The starting design is a 94-residue helical minibinder that lays its second helix across the target, an HTH gntR-type domain-containing protein from Chloroflexota. Its first helix and the following loop lie alongside, near the target's N-terminus. All structures and binding effects described here are computed estimates, which only experiments could confirm.

Target sequence: MKKTDTKKLFVYGLLKRRIIAGELTAGTILNESDLAQELEVGKTPTREALIMLAHEGFVDALPRVGYAVTRLTLQDALEIFALRVIVEVEAIGIAAERITESDISRLIENNKKESALAQHPADASLREQGYQLNREFHLIIAQATGNNRLARLIQSMIDDLERALSFDPYIADPTQHDDIILYLKNRDKAKAQAAMRRHIEETRARIVNRF

Starting design: SLLQLLPLIAGVLPFDDDDDDDDEDFERELMAFFDEFFAILDEFERDPREAMRKLKELFDKYMKKHPENKDFFAEIYDKVMEYMEEEMKRRKKR

The predicted pose of the binder on its target:
Amino acid sequence: MKKTDTKKLFVYGLLKRRIIAGELTAGTILNESDLAQELEVGKTPTREALIMLAHEGFVDALPRVGYAVTRLTLQDALEIFALRVIVEVEAIGIAAERITESDISRLIENNKKESALAQHPADASLREQGYQLNREFHLIIAQATGNNRLARLIQSMIDDLERALSFDPYIADPTQHDDIILYLKNRDKAKAQAAMRRHIEETRARIVNRF
Amino acid sequence: SLLQLLPLIAGVLPFDDDDDDDDEDFERELMAFFDEFFAILDEFERDPREAMRKLKELFDKYMKKHPENKDFFAEIYDKVMEYMEEEMKRRKKR
């Protein structure tokens, strides 16, 4: 490993997580010297991490100022929903044939926690937990495909939506994942695919109706 | 707050890495490790016991997968768990 690579990856992962979670909001200016001092990792790893984030569209480099956290718009979110239908519907079809009993148990436990959150819909302190449970749900399915590239693509799309929607309350139907779990348990590819399409389209409609 | 944990973790990361292997596989694994790691840390304020359980599972996973880098993961693990246990004691005292 190169001398600075581990510190670069640490800074990259930290900043990426904070941007996705909405702790670093769109328009926030990240200064490499301030960050390097705060994190005690040195300027070079910090600069390289910011360059990685810029290449991935999380920040924009502003000459002589620093790096500004980018904003994903409603149009960006709509495009991501369209891509999710294309990719996740195909992915759940693959997962229906490969998913393990252990994975199904994880989905059931995840759904149980999500249903408990839905009993407190006005509690904004549960917003991040709701996004995290939704992220886990879709990632378990994506990983069950056995295709790591597909799983990383799906994870990236889910992370982008969390970031794009960080200003809005988490709005979930407490039953939104029930049909998906049922059809995965039955290994019914066609019904699992239809349930996933419906789920993504209903989620999109709820988000659009809030604007 | 986990803000005090961040410099502790950064302080144990390798600075002088002399016998480097240009293993892109390990770099990808380390990116994935930090992604999972920071996601779990976000859970600590809401559910400290579950976050600590997930951290143990994460480190066990990576130490088994990469035994040649076990010392690296073990050092991070020791610092993180020590801090988390001390923070749990402070919450108990209220």

The binder's Leu6, Ile9, Leu13, Leu30, Met31, Phe34 and Phe38 form a nonpolar face against the target helix bearing Leu9, Phe10 and Leu14. Beside them, the binder's Asp35, Asp42 and Arg46 pair with the target's Arg135, Arg17 and Glu128, respectively. Each step alters the working design, the best one so far, and is judged against it.

The first step combines L6R with E43K and is predicted to impair binding. The variant has no reliable pose, so only the old contacts offer clues. Leu6, in the binder's first helix, rests on target Leu14, while Glu43, in the second, only grazes target Gln132. Putting a charge on a leucine contact is the likelier problem, although the two replacements are not separated. Neither is kept.

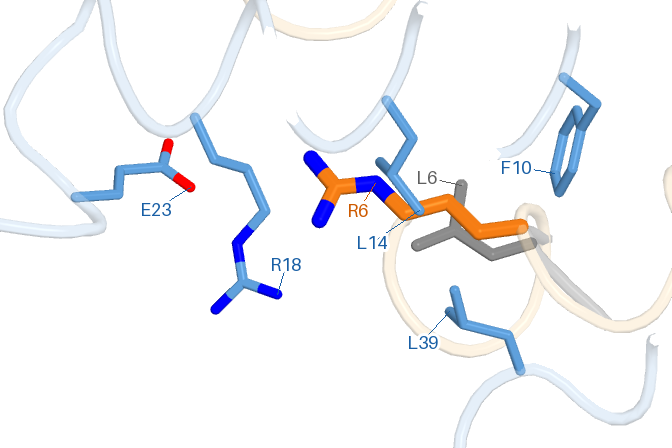
L6R near target Phe10, Leu14 and Leu39, with the old side chain in gray, the new one in orange and target residues in blue. Each close-up shows one of several predicted models, with close polar atoms joined by dashes; some don't hold up in repeat predictions, and the text doesn't count them.

A32F is predicted to improve binding. Ala32, in the second helix, has no consistent partner, whereas phenylalanine reaches target Arg152. An arginine offers both a hydrocarbon stem and a flat, charged tip for an aromatic ring to lie against, which probably explains the gain. The binder's Asp35 also acquires a salt bridge to target Lys16. Phe32 enters the working design.

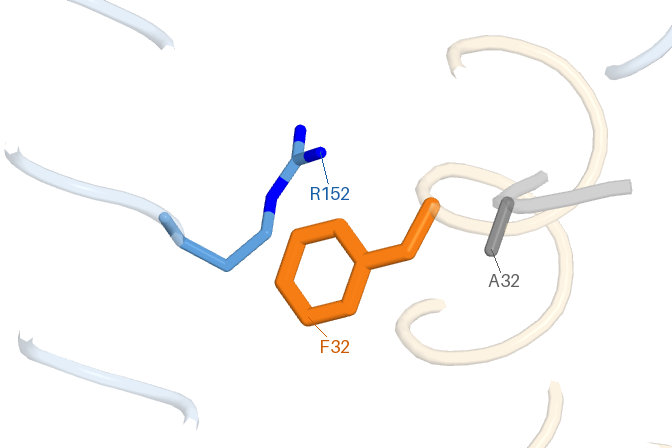
A32F beside target Arg152.

With F32H and F34M together, predicted affinity is much lower. Two second-helix rings are exchanged at once: Phe32 on target Arg152, and Phe34 on target Leu9 and Phe10. Histidine is smaller and more polar than phenylalanine, and methionine, though nonpolar, is flexible and lacks a flat face. Either could loosen the fit, but no dependable pose emerges to distinguish them. Both phenylalanines stay.

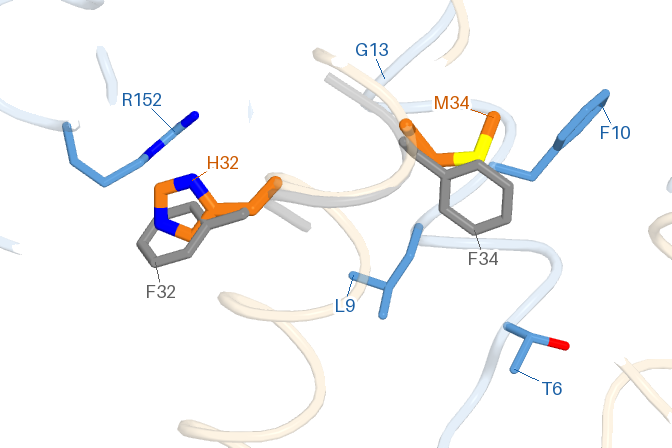
F34M and F32H, laid onto the earlier pose, with target Leu9, Phe10 and Arg152.

F38Y, on its own, is expected to hurt. Phe38 of the second helix sits among target Phe10, Gly13, Leu14 and Arg17, where the glycine leaves room for a ring. Tyrosine keeps these contacts and adds a hydrogen bond to the backbone of target Phe10. That bond may not repay the cost of taking a hydroxyl out of water and fitting it into a snug site. Phe38 is retained.

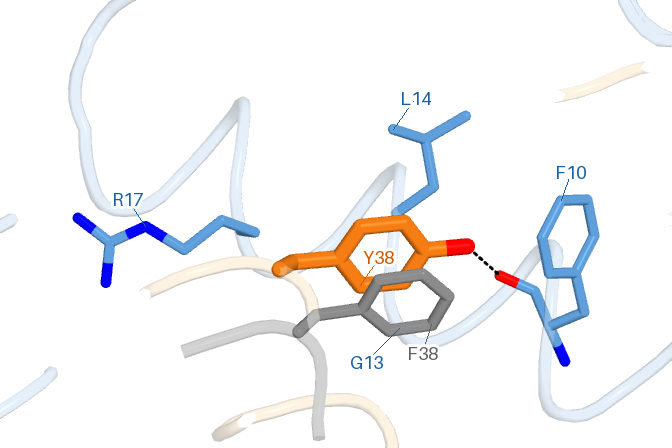
F38Y among target Phe10, Gly13, Leu14 and Arg17.

The variant carrying F34Q and D47H is expected to be a much weaker binder. It cannot be placed on the target with confidence. Asp47, in a binder loop, only brushes target Lys113, so suspicion falls mainly on Phe34, where a polar amide would be a poor substitute for a ring against target Leu9 and Phe10. Both replacements are dropped.

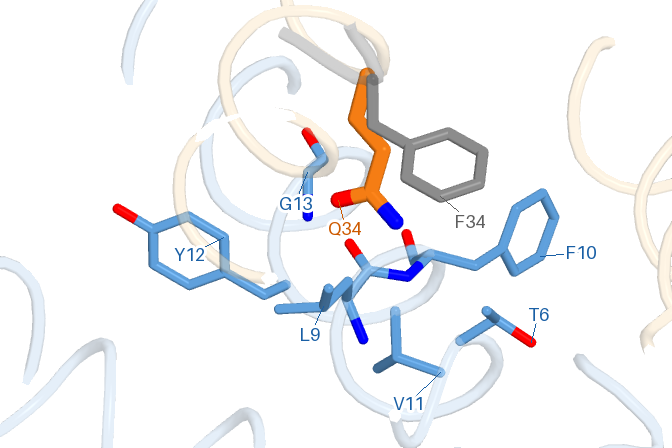
F34Q, laid onto the earlier pose, near target Leu9, Phe10 and Gly13.

Pairing M31I with R49E leaves predicted affinity about the same. Met31, in the second helix, touches target Leu9, Tyr12 and Met52, and the shorter, branched isoleucine keeps only Leu9. Position 49, in the third helix, has no lasting target contact with either charge. The longer reach of methionine seems dispensable here, but the working design is left as it is.

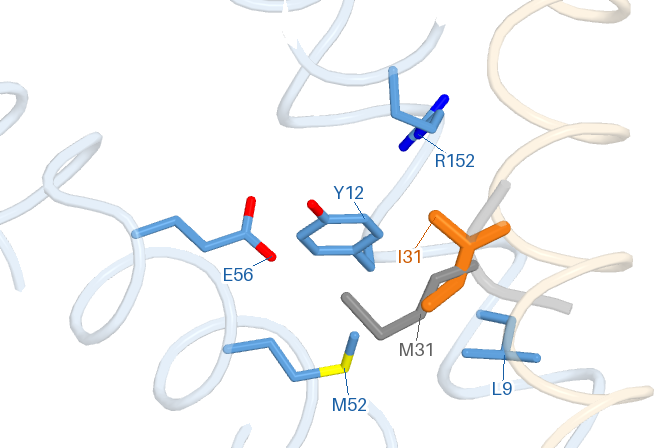
M31I near target Leu9, Tyr12 and Met52.

A39Y is expected to help. Ala39, in the second helix, offers a backbone hydrogen bond to target Gln132. In its place, tyrosine lies against target Arg17, Gln132 and Arg135. A ring with a polar tip plausibly suits these long polar side chains, filling space that a methyl group leaves empty. Hydrogen bonds also appear from the binder's Glu36 to target Gln155 and from its Arg46 to target Gln132. Tyr39 is carried forward.

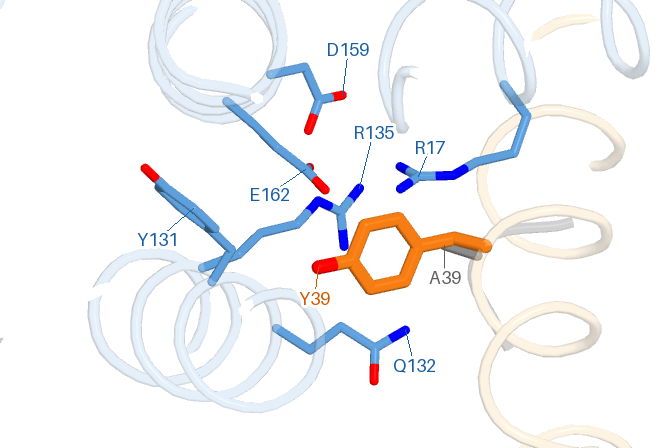
A39Y with target Arg17, Gln132 and Arg135.

D18W makes no appreciable difference to predicted binding. Asp18, in the binder's acidic loop, skims target Met1 and Lys2, and tryptophan merely skims target Thr6. A salt bridge appears elsewhere, between binder Glu29 and target Arg152, without evident benefit. A large ring apparently adds little where it has no surface to settle on, and Asp18 stays.

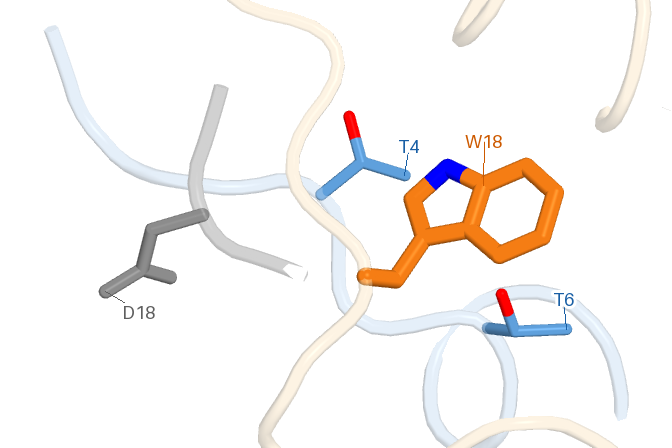
D18W near target Thr4 and Thr6, with the old binder laid onto the new pose.

The design with E36A and F38Y is predicted to bind worse. Glu36, in the second helix, forms a salt bridge with target Arg135 and a hydrogen bond with target Gln155, and alanine can make neither. Tyr38 again keeps the ring's contacts and bonds to the backbone of target Phe10. Since F38Y was already unfavorable alone, the result does not establish how much Glu36 is worth. Neither replacement is adopted.

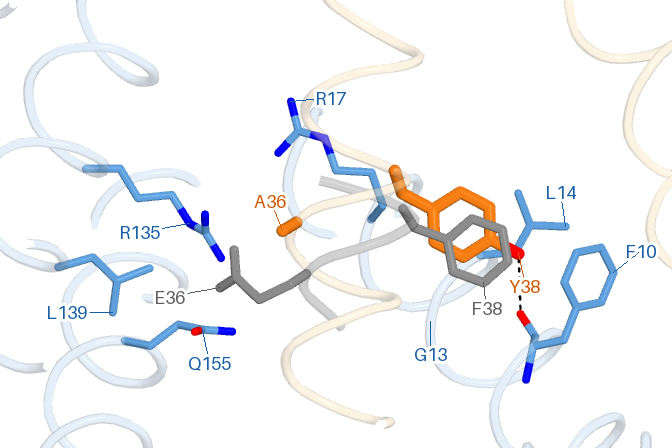
F38Y and E36A with target Phe10, Arg17, Arg135 and Gln155.

E29K together with F38W lowers predicted affinity. Position 29, in the second helix, has no regular partner before or after. Trp38 meets the same target residues as phenylalanine and, like tyrosine, hydrogen-bonds to the backbone of target Phe10. Meanwhile binder Leu13 loses target Phe10 and binder Glu36 loses target Gln155, although binder Ala10 gains target Lys7. The larger ring may be shifting its neighbors, but a contribution from the charge reversal cannot be excluded. The pair is set aside.

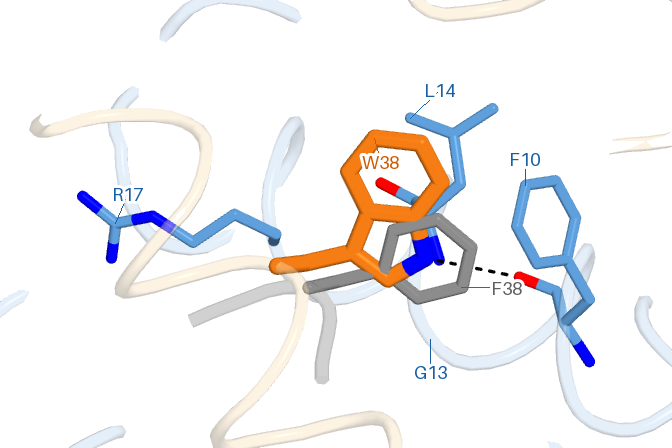
F38W among target Phe10, Gly13, Leu14 and Arg17.

P7R and R28F give a design that is expected to be a stronger binder. Pro7, in the first helix, hardly reaches target Glu40. Arginine forms a salt bridge with it, lies along target Leu39 and hydrogen-bonds to the backbone of target Glu38. In the second helix, Arg28 has no settled contact, while Phe28 rests on target Asn148, Arg149 and Arg152. Binder Leu3 also picks up target Glu38, though binder Arg46 leaves target Gln129.

Both replacements make chemical sense: one brings positive charge to an acidic patch, and the other exchanges positive charge for a ring beside target arginines. Their shares of the gain are unknown, and both join the working design.

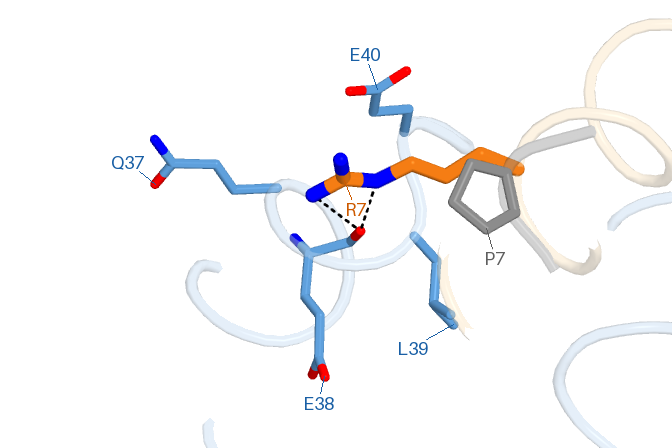
P7R beside target Glu38, Leu39 and Glu40.

L13S is predicted to impair binding severely. Leu13, in the loop after the first helix, covers target Thr6, Lys7 and Phe10, whereas the small, polar serine makes only glancing contact with target Lys3 and Thr6. The first helix is affected too: binder Leu6 loses target Leu14, and binder Leu3 and Arg7 lose their contacts with target Glu38. This suggests that Leu13 both covers nonpolar surface and holds the neighboring helix in register. The leucine stays.

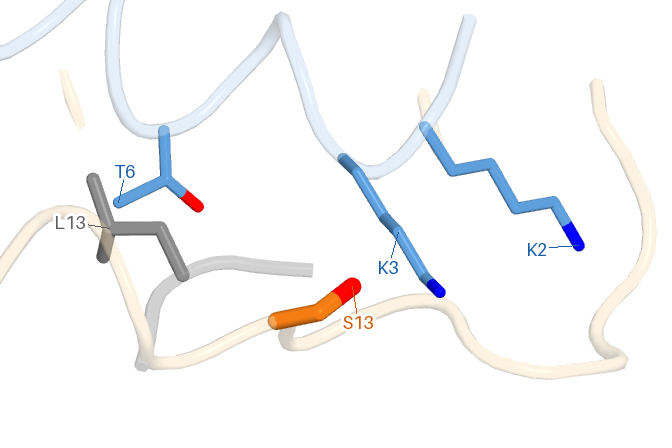
L13S near target Lys2, Lys3 and Thr6, with the old binder laid onto the new pose.

D17E is expected to be roughly neutral. By now this loop position has no persistent contact with the target, and lengthening the side chain while keeping its charge creates none. Asp17 remains.

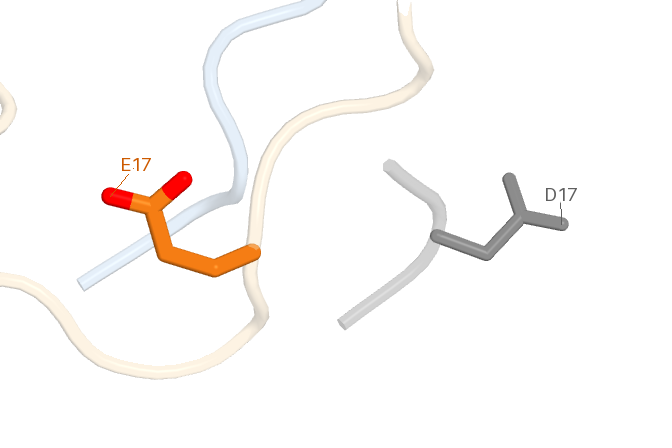
D17E, with the old binder laid onto the new pose and no target residue close enough to draw.

With E43L, predicted affinity is essentially unchanged. Glu43 of the second helix only grazes target Gln132, and leucine finds no stable partner. Elsewhere, binder Glu24 gains a salt bridge to target Arg149, while a few contacts lapse, including that of binder Glu36 with target Gln155. The position appears tolerant, and the replacement is not taken up.

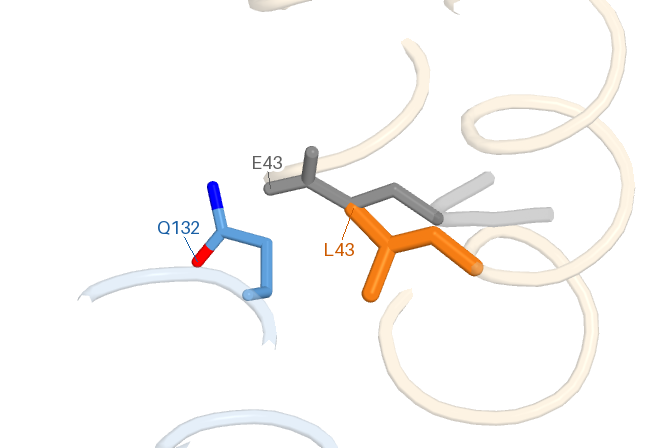
E43L near target Gln132.

The combination of E27Y and F34H is predicted to bind far worse. Both original second-helix residues touch target Leu9, with Phe34 also touching target Phe10, and the variant yields no trustworthy pose. Histidine preserves a ring but presumably fits this nonpolar patch poorly. Methionine, glutamine and histidine at position 34 have all accompanied a large predicted loss, which implicates Phe34 even though each came with another replacement. The working design is unchanged.

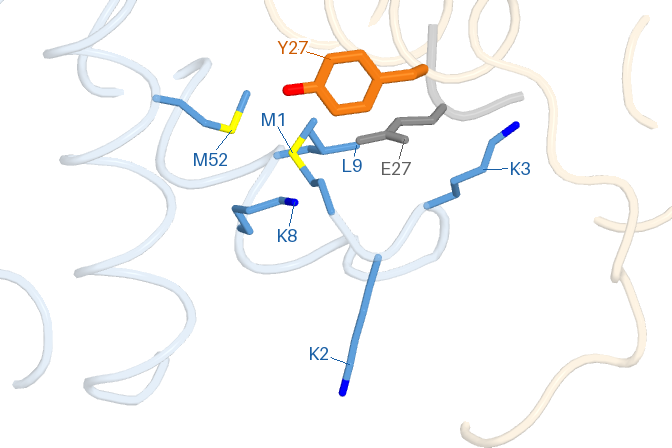
E27Y, laid onto the earlier pose, near target Lys8, Leu9 and Met52.

M31I, now paired with K61R, is predicted to improve binding. In this background Met31 touches target Leu9, Tyr12 and Arg152, and isoleucine trades Tyr12 for Met52. Lys61, in the third helix, scarcely meets target Gln143, whereas arginine lies against target Arg106. Arginines can stack, but their like charges make this an ambiguous contact.

New salt bridges link binder Glu24, Asp35 and Glu36 to target Arg149, Arg135 and Arg106, respectively, while Asp35 gives up target Arg152. The gain may come from this rearrangement. M31I was part of a neutral pair earlier, but the background has since changed, so neither replacement can take sole credit. Both are kept.

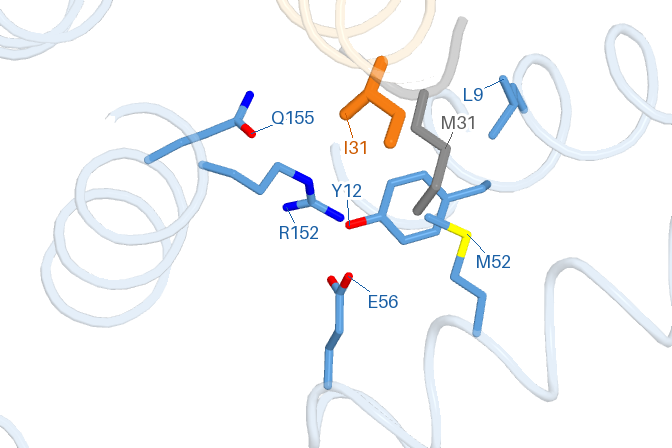
M31I with target Leu9, Tyr12, Met52 and Arg152.

L13S combined with D42Y is expected to hurt. Ser13 holds none of the leucine's contacts with target Thr6, Lys7 and Phe10. In the second helix, Tyr42 gives up the aspartate's salt bridge to target Arg17, but lies against Arg17, Ala21 and Glu23 and hydrogen-bonds to the last. Other contacts fade, including binder Leu6 with target Leu39 and binder Ile31 with target Met52. L13S was strongly unfavorable alone and could account for the decline, leaving the effect of Tyr42 unresolved. Neither is retained.

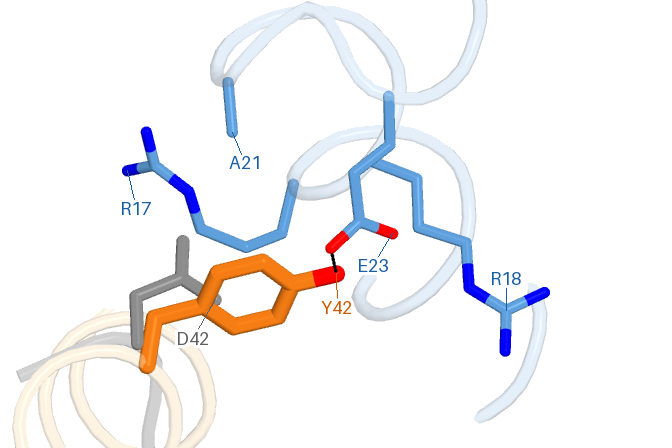
D42Y beside target Arg17, Ala21 and Glu23.

The best design overall therefore carries P7R, R28F, M31I, A32F, A39Y and K61R. It has a confidently modelled interface and is predicted to bind far better than the starting design.

Final design: SLLQLLRLIAGVLPFDDDDDDDDEDFEFELIFFFDEFFYILDEFERDPREAMRKLKELFDRYMKKHPENKDFFAEIYDKVMEYMEEEMKRRKKR

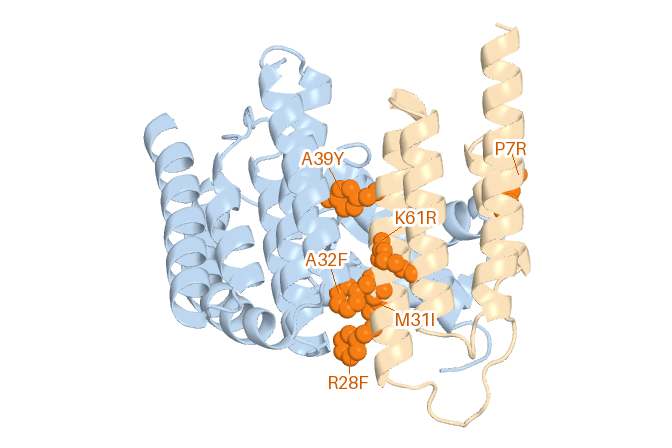
The whole final complex, with the target in pale blue, the binder in pale orange and side chains that differ from the start as orange spheres.

For this target, the predictions favor a nonpolar core over the target's Leu9, Phe10, Gly13 and Leu14. The binder's Leu13 and Phe38 have the most direct support, with Phe34 and, more tentatively, Leu6 implicated by paired replacements. Position 31 accepts either methionine or isoleucine. Around this core, the predictions favor aromatic rings against target arginines: Phe32 on Arg152 and Tyr39 on Arg17 and Arg135, each beneficial alone. Binder Phe28 near target Arg152 and Arg7 at target Glu40 are favored as a pair, as are Ile31 and Arg61. The binder's acidic Glu24, Asp35, Glu36 and Asp42 complement the target's basic surface, though none was tested alone.

The predictions argue against small, polar or charged substitutes in the core, and against enlarging Phe38, even when that adds a hydrogen bond. They show little return from the changes tried at binder positions 17, 18, 43 and 49, where the side chains have little or no target surface within reach.